The surface this binder covers on the bacterial DNA-binding protein HU is largely hydrophobic, made of helix faces and two loops, with a few polar side chains among them. The binder is an 80-residue minibinder with three helices. Every contact and binding outcome here is read from computed structures, and nothing has been measured.

Target sequence: MNKADLAAVIADHLGLHKKQGEDIVDALQWAVTDALARQEEVTIAGFGTFSSRVRSARMGVNPRRPSERIRVPEVLVPKFKAGKALKDALKASHRAGGSSASASVEPVSSMSPPTALPGDSPSSI

Starting binder: SDFEEFLEEIKEMMKYVEKLVEKHPEYRDIFENAKRYYKKVKREVKEAKDPEEHAKELQLKGFILTAALIAIILMAKRNQ

Predicted complex (target, then binder):
């Protein structure tokens, strides 16, 4: 499901034109992006909370030259914390296989120390 | 229940947005559709015999309501 698909779902449920659904999704995306850039939270009731966290600057190692130390700059990273209602909805959908996990959508804060997805960013330097 | 508590939060947001659209009638159409949808969802919750069976659908519907209300607030602030 992409952005256009989400907009269509919203428009269909609300009885709106497709353009109105697109405007809603655009406004939501803009709101979350702008708020998080200011380190403010966005809470969508029954769904969850978007927030940002500062990952502190630190000294690391160059993966290609482990004896060389590099500065890893301070960065602002996004986070999402699922609300109870969302977690319960997922649990109800998966009940046949068990009820083991309330998964977070993406635990961005755990990505900073590991190099599982290092990319070519400065953090690998 | 948690979803009933969620509906109360949406109701409070709708009160705020209702006052906002008085100053911004260009968004009244979206708001009135959202209000009608809220009443439909509230009725579905009241008539549901097993809320867990409908939990995924209710979660989607709650997200849609909240997204619409937030969008009205933001669009209205840009046009102040």
């Amino acid at each position: 499901m992409n952005k256009a698909d989400l907009a269509a779902v919203i428009a269909d449920h609300l009885g709106l034109h497709k353009k109105q659904g697109e405007d809603i999704v655009d406004a939501l995306q803009w709101a979350v992006t702008d708020a998080l850039a200011r380190q403010e939270e966005v809470t969508i009731a029954g769904f969850g909370t978007f927030s940002s966290r500062v990952r502190s600057a630190r000294m690391g190692v160059n993966p290609r030259r482990p004896s060389e130390r590099i500065r890893v700059p301070e960065v602002l990273v996004p986070k999402f914390k699922a609300g109870k209602a969302l977690k319960d909805a997922l649990k109800a959908s998966h009940r046949a296989g068990g009820s083991s996990a309330s998964a977070s959508v993406e635990p961005v804060s755990s990505m900073s120390p590991p190099t599982a997805l290092p990319g070519d960013s400065p953090s690998s330097i | 229940s948690d979803f009933e508590e969620f509906l109360e939060e949406i109701k409070e947001m709708m009160k705020y947005v209702e006052k906002l659209v008085e100053k911004h009638p260009e968004y009244r159409d979206i708001f009135e559709n959202a209000k009608r949808y809220y009443k439909k969802v509230k009725r579905e919750v009241k008539e549901a015999k097993d809320p867990e069976e409908h939990a995924k659908e209710l979660q989607l519907k709650g997200f849609i309501l909240t997204a619409a209300l937030i969008a009205i607030i933001l669009m209205a602030k840009r046009n102040q």

At the start, binder helix 1 lies against the target loop around A45 and G46, and helix 2 meets target H13, L14, L16 and Q20. Helix 3 covers hydrophobic target residues including I10, I24, L28, I44 and F47. Each mutant is built on the running best, initially the starting binder, and compared with it. All substitutions are in the binder.

With A68F, in helix 3, predicted binding is reduced. The alanine only grazes target L14 and I24, and the mutant cannot be placed on the target with confidence. There is probably too little room for an aromatic ring.

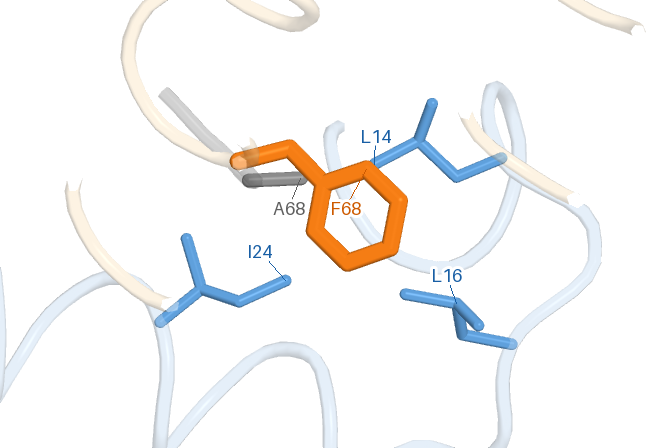
A68F near target L14, L16 and I24, with the old side chain in gray, the new one in orange and target residues in blue. Here and below, any dashes link polar atoms that lie close in one sampled model; a bond that most other predictions lack is treated as absent in the text.

Y37Q, in helix 2, makes the modelled interface deteriorate sharply. The tyrosine rests against target H13 and L14, while the glutamine version has no reliable binding position. A broad ring can cover both a histidine and a leucine, which a flexible polar amide presumably cannot do as well.

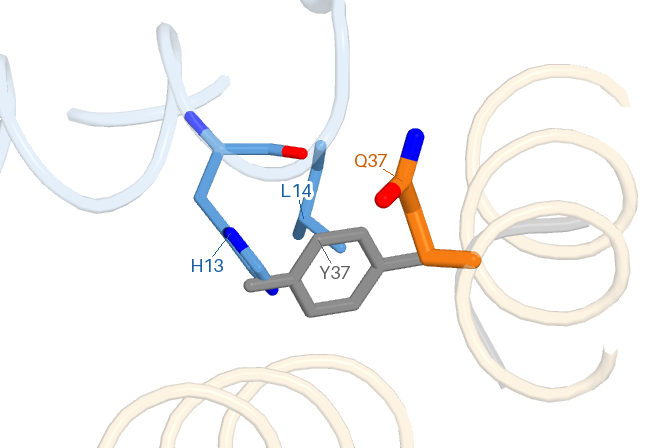
Y37Q beside target H13 and L14.

L60R, in helix 3, greatly reduces predicted binding. The leucine only brushes target H13, so losing that contact hardly explains why no convincing complex emerges. A long, charged side chain may be hard to accommodate there, or it may disturb the binder's own packing.

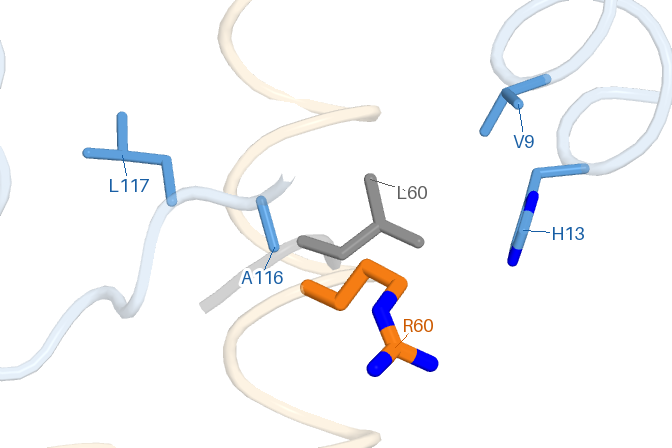
L60R with target V9, H13, A116 and L117.

When Y37Q is paired with A55W in helix 3, predicted binding is greatly reduced. Before the change, binder Y37 covers target H13 and L14, and binder A55 sits against target A89. Afterwards, the binder's placement is uncertain. Y37Q is very damaging by itself, so all we learn about the tryptophan is that it provides no rescue.

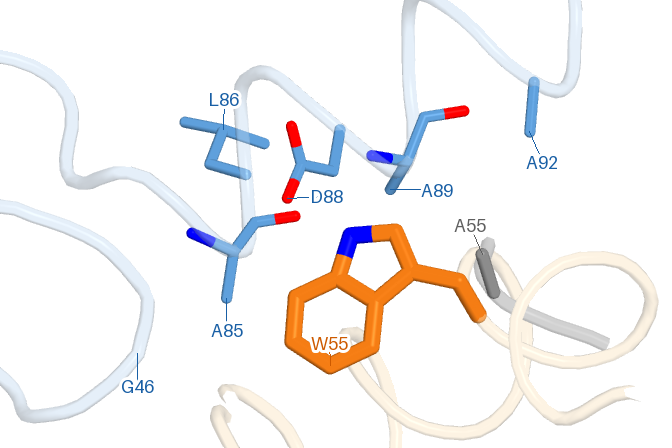
A55W, with the mutant laid onto the earlier design's pose, near target G46, A85, L86 and A89.

The modelled interface deteriorates with E9D, in helix 1. The glutamate leans on target A45, and the aspartate mutant yields no dependable complex. The charge is the same, so the shorter reach or aspartate's weaker preference for helices could be responsible.

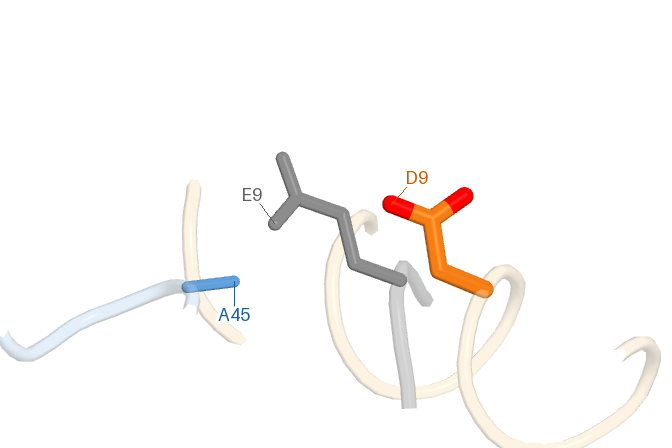
E9D next to target A45.

R36M, in helix 2, leaves predicted binding about the same. Neither side chain keeps a steady contact with the target. Nearby, binder N33 gains hydrogen bonds to the backbone of target L14 and G15, without evident benefit.

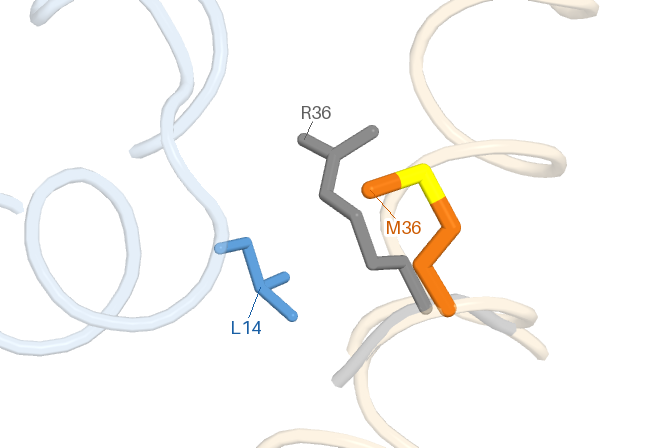
R36M with target L14.

With R36Q, the modelled interface is essentially unchanged. Glutamine also stays out of lasting contact, and the same hydrogen bonds appear at binder N33. Position 36 seems equally comfortable with charged, hydrophobic and neutral polar side chains, and the arginine stays.

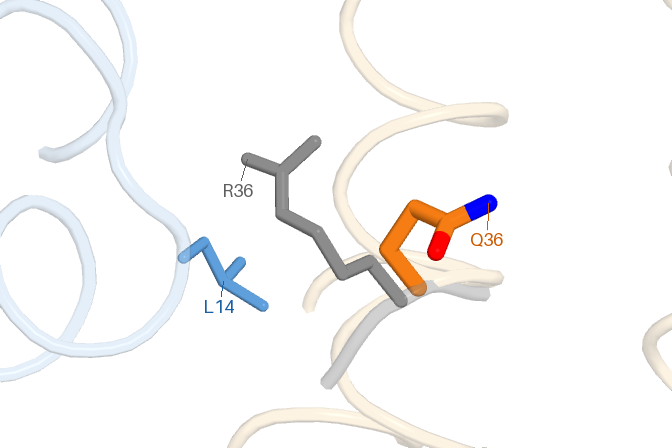
R36Q with target L14.

N33G, in helix 2, reduces predicted binding. The asparagine lies against target L16, and the glycine mutant finds no well-defined seat on the target. Glycine removes the contacting side chain and tends to loosen helices, either of which could matter.

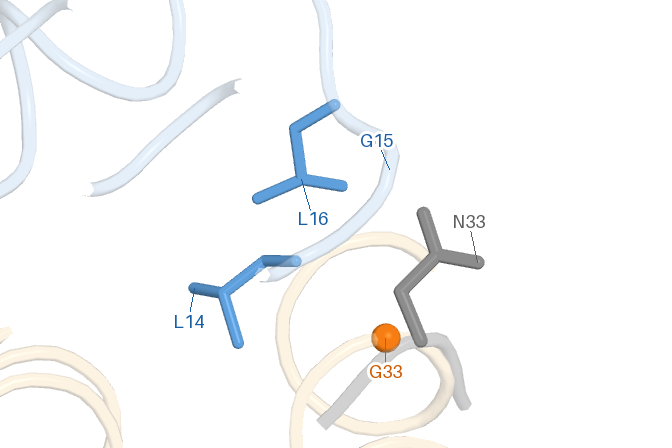
N33G facing target L14, G15 and L16.

D2K in helix 1, together with N33H, makes no real difference to predicted binding. Binder D2 forms a salt bridge with target K84 but sits near the like-charged target D88, whereas the lysine pairs with D88. The histidine keeps the contact with target L16, adds L14 and G15, and hydrogen bonds to the G15 backbone. Binder E9 loses its contact with target A45, suggesting that this contact alone does not explain E9D.

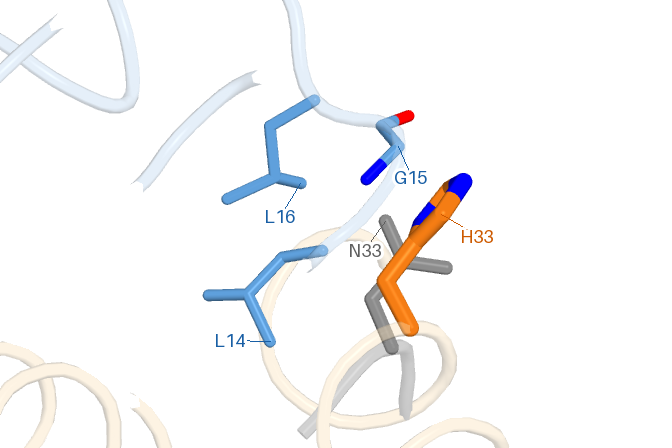
N33H facing target L14, G15 and L16.

For D2E combined with K56P in helix 3, predicted binding holds level. Position 2 loses its salt bridge and makes no lasting contact. The proline settles against target A89, where the lysine only skimmed A89 and S93. Binder Q59 shifts its packing from target L86 to G46, while binder E9 and A55 lose target A45 and A89 respectively. The salt bridge therefore looks dispensable. The starting binder is still the running best.

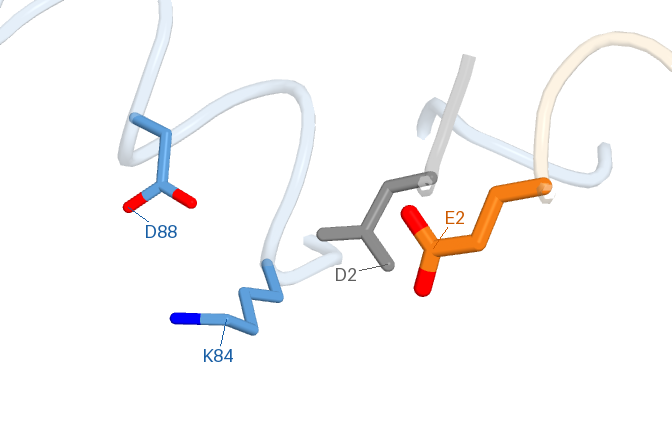
D2E near target K84 and D88.

With T66N, in helix 3, the modelled interface improves. Both side chains rest on target I44, but the asparagine also hydrogen bonds to the backbone of target A45. Loops often leave backbone groups available, and the amide plausibly reaches one that threonine's hydroxyl does not. This mutant becomes the running best.

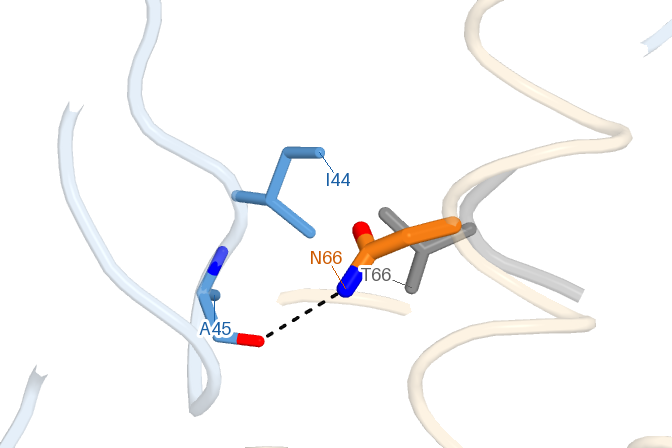
T66N beside target I44 and A45.

G62I, one turn earlier in helix 3, greatly improves predicted binding. The glycine has no steady contact, the isoleucine only lightly touches target A45, and binder F6 gains packing against target A85. These small changes do not account well for so large an effect. Replacing glycine may steady the helix or fill a gap within the binder. G62I is carried forward with T66N.

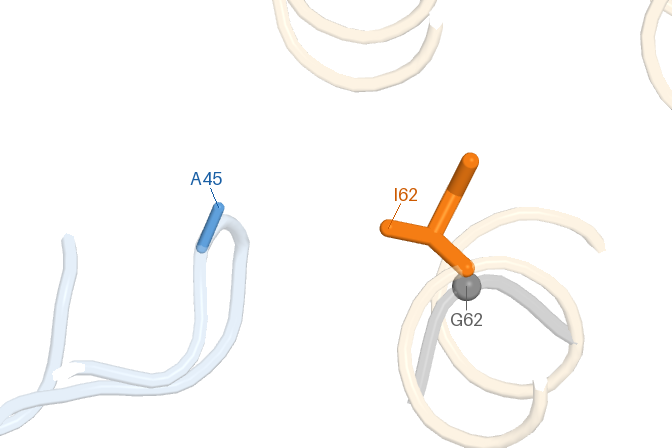
G62I next to target A45.

F63W, in helix 3, causes the modelled interface to deteriorate. In the running best, the phenylalanine nestles against target I44 and F47. Tryptophan keeps F47 and reaches target L6 and I10, but gives up I44. The larger ring apparently fits this hydrophobic patch less well, despite its new neighbours.

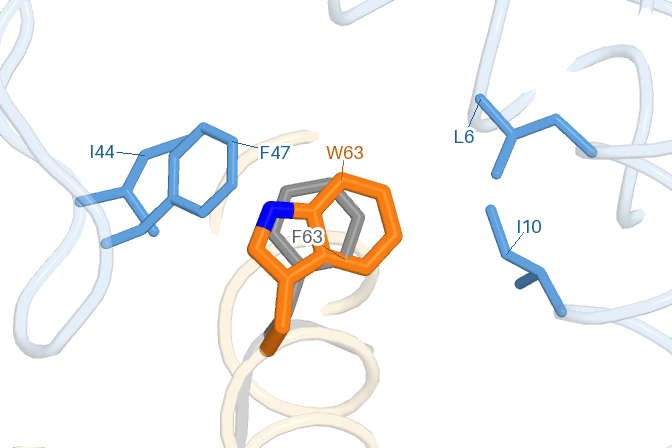
F63W among target L6, I10, I44 and F47.

Predicted binding is improved by Q59L and I72L together, both in helix 3. The glutamine hydrogen bonds to the backbone of target G46 and touches L86, while the leucine replacing it lies against target G46 and A85. Position 72 has no steady contact either way. Elsewhere, binder N33 gains hydrogen bonds to the backbone of target L14 and G15, and binder N66 loses its bond to target A45.

A nonpolar side chain against glycine and alanine is a reasonable explanation, but neither substitution is tested alone, so neither can take the credit. Both join the running best.

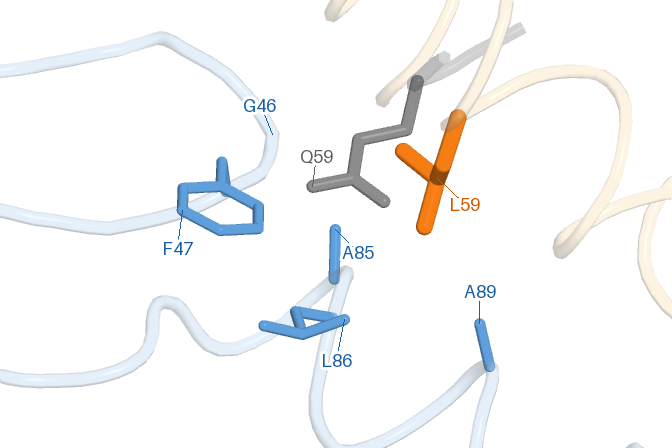
Q59L among target G46, F47, A85, L86 and A89.

K40R, in helix 2, leaves the modelled interface about as good as before. The lysine makes no persistent contact, and the arginine, with the same charge, only just reaches target H13. The lysine is retained.

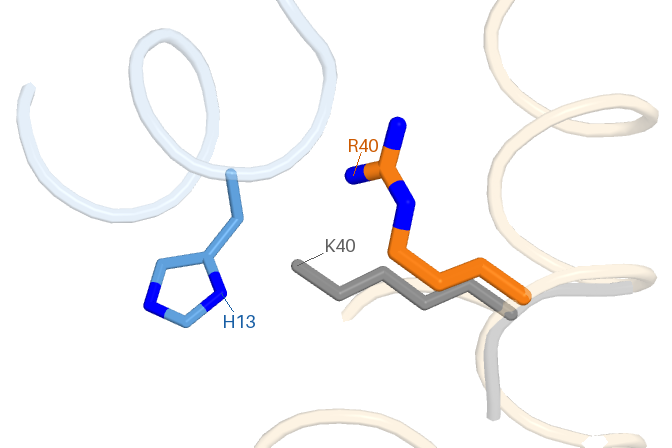
K40R near target H13.

With R78K, near the end of helix 3, predicted binding is essentially unchanged. The arginine's glancing contact with target W30 disappears, so it probably contributes little.

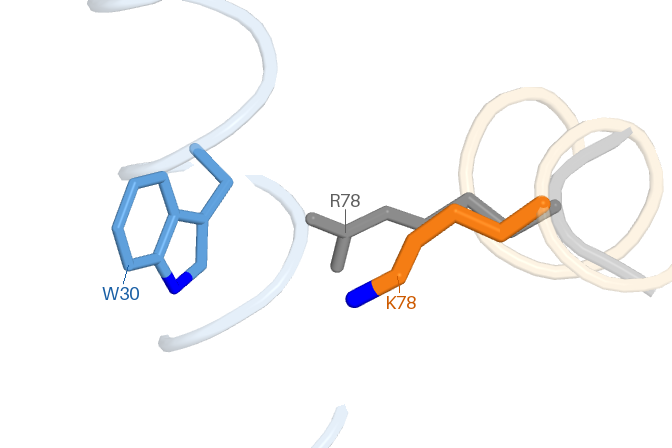
R78K near target W30.

The neighbouring helix 3 substitutions A67V and A68S have no appreciable effect on predicted binding. Binder A67 grazes target I24 and L28, and the valine sits more firmly on L28, but binder I70 loses its own contact with that residue. The serine brushes target L14 and I24 as alanine does, consistent with position 68 accepting small side chains. Binder N66 regains its hydrogen bond to target A45 with no net gain, so that bond does not seem decisive in this background. The pair is not kept.

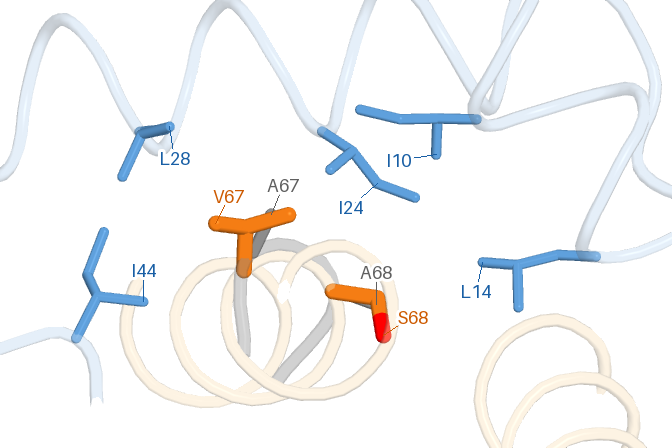
A67V and A68S with target I10, L14, I24, L28 and I44.

After K19R, in helix 1, predicted binding stays where it was. Neither residue engages the target steadily, and the charge is preserved.

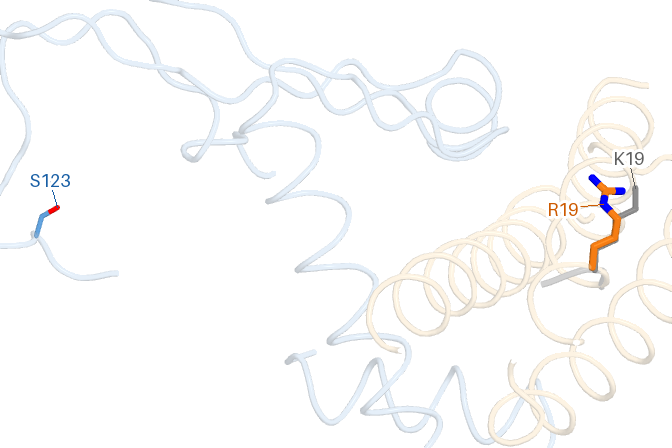
K19R with target S123.

The best design overall carries Q59L, G62I, T66N and I72L. Its interface is modelled with confidence, and its predicted binding is greatly improved over the start.

Final binder: SDFEEFLEEIKEMMKYVEKLVEKHPEYRDIFENAKRYYKKVKREVKEAKDPEEHAKELLLKIFILNAALIALILMAKRNQ

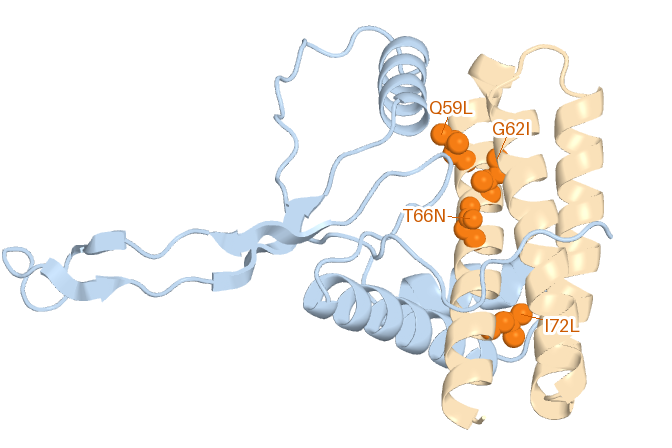
The whole final complex, with the target in pale blue, the binder in pale orange and the Q59L, G62I, T66N and I72L side chains as orange spheres.

Against this target, the predictions favor a mostly hydrophobic helix 3 with carefully sized side chains. Binder F63 covers target I44 and F47, binder I64 meets target I10, H13 and L14, and binder I70, A71, L74 and M75 lie along the target helix from I24 to A31. Beside the target's I44 to F47 loop, which binder F6 also touches, they favor isoleucine over glycine at 62 and asparagine over threonine at 66. Leucine is favored at 59, at least when accompanied by leucine at 72. On helix 2, they favor tyrosine at 37 against target H13 and L14, and a side chain at 33 that can rest on target L16 and hydrogen bond to the nearby backbone.

The substitutions tried at binder positions 2, 19, 36, 40 and 78 offer little. What the predictions advise against is extra bulk at 63 or 68, arginine at 60, glycine at 33, aspartate at 9, and trading the aromatic ring at 37 for glutamine.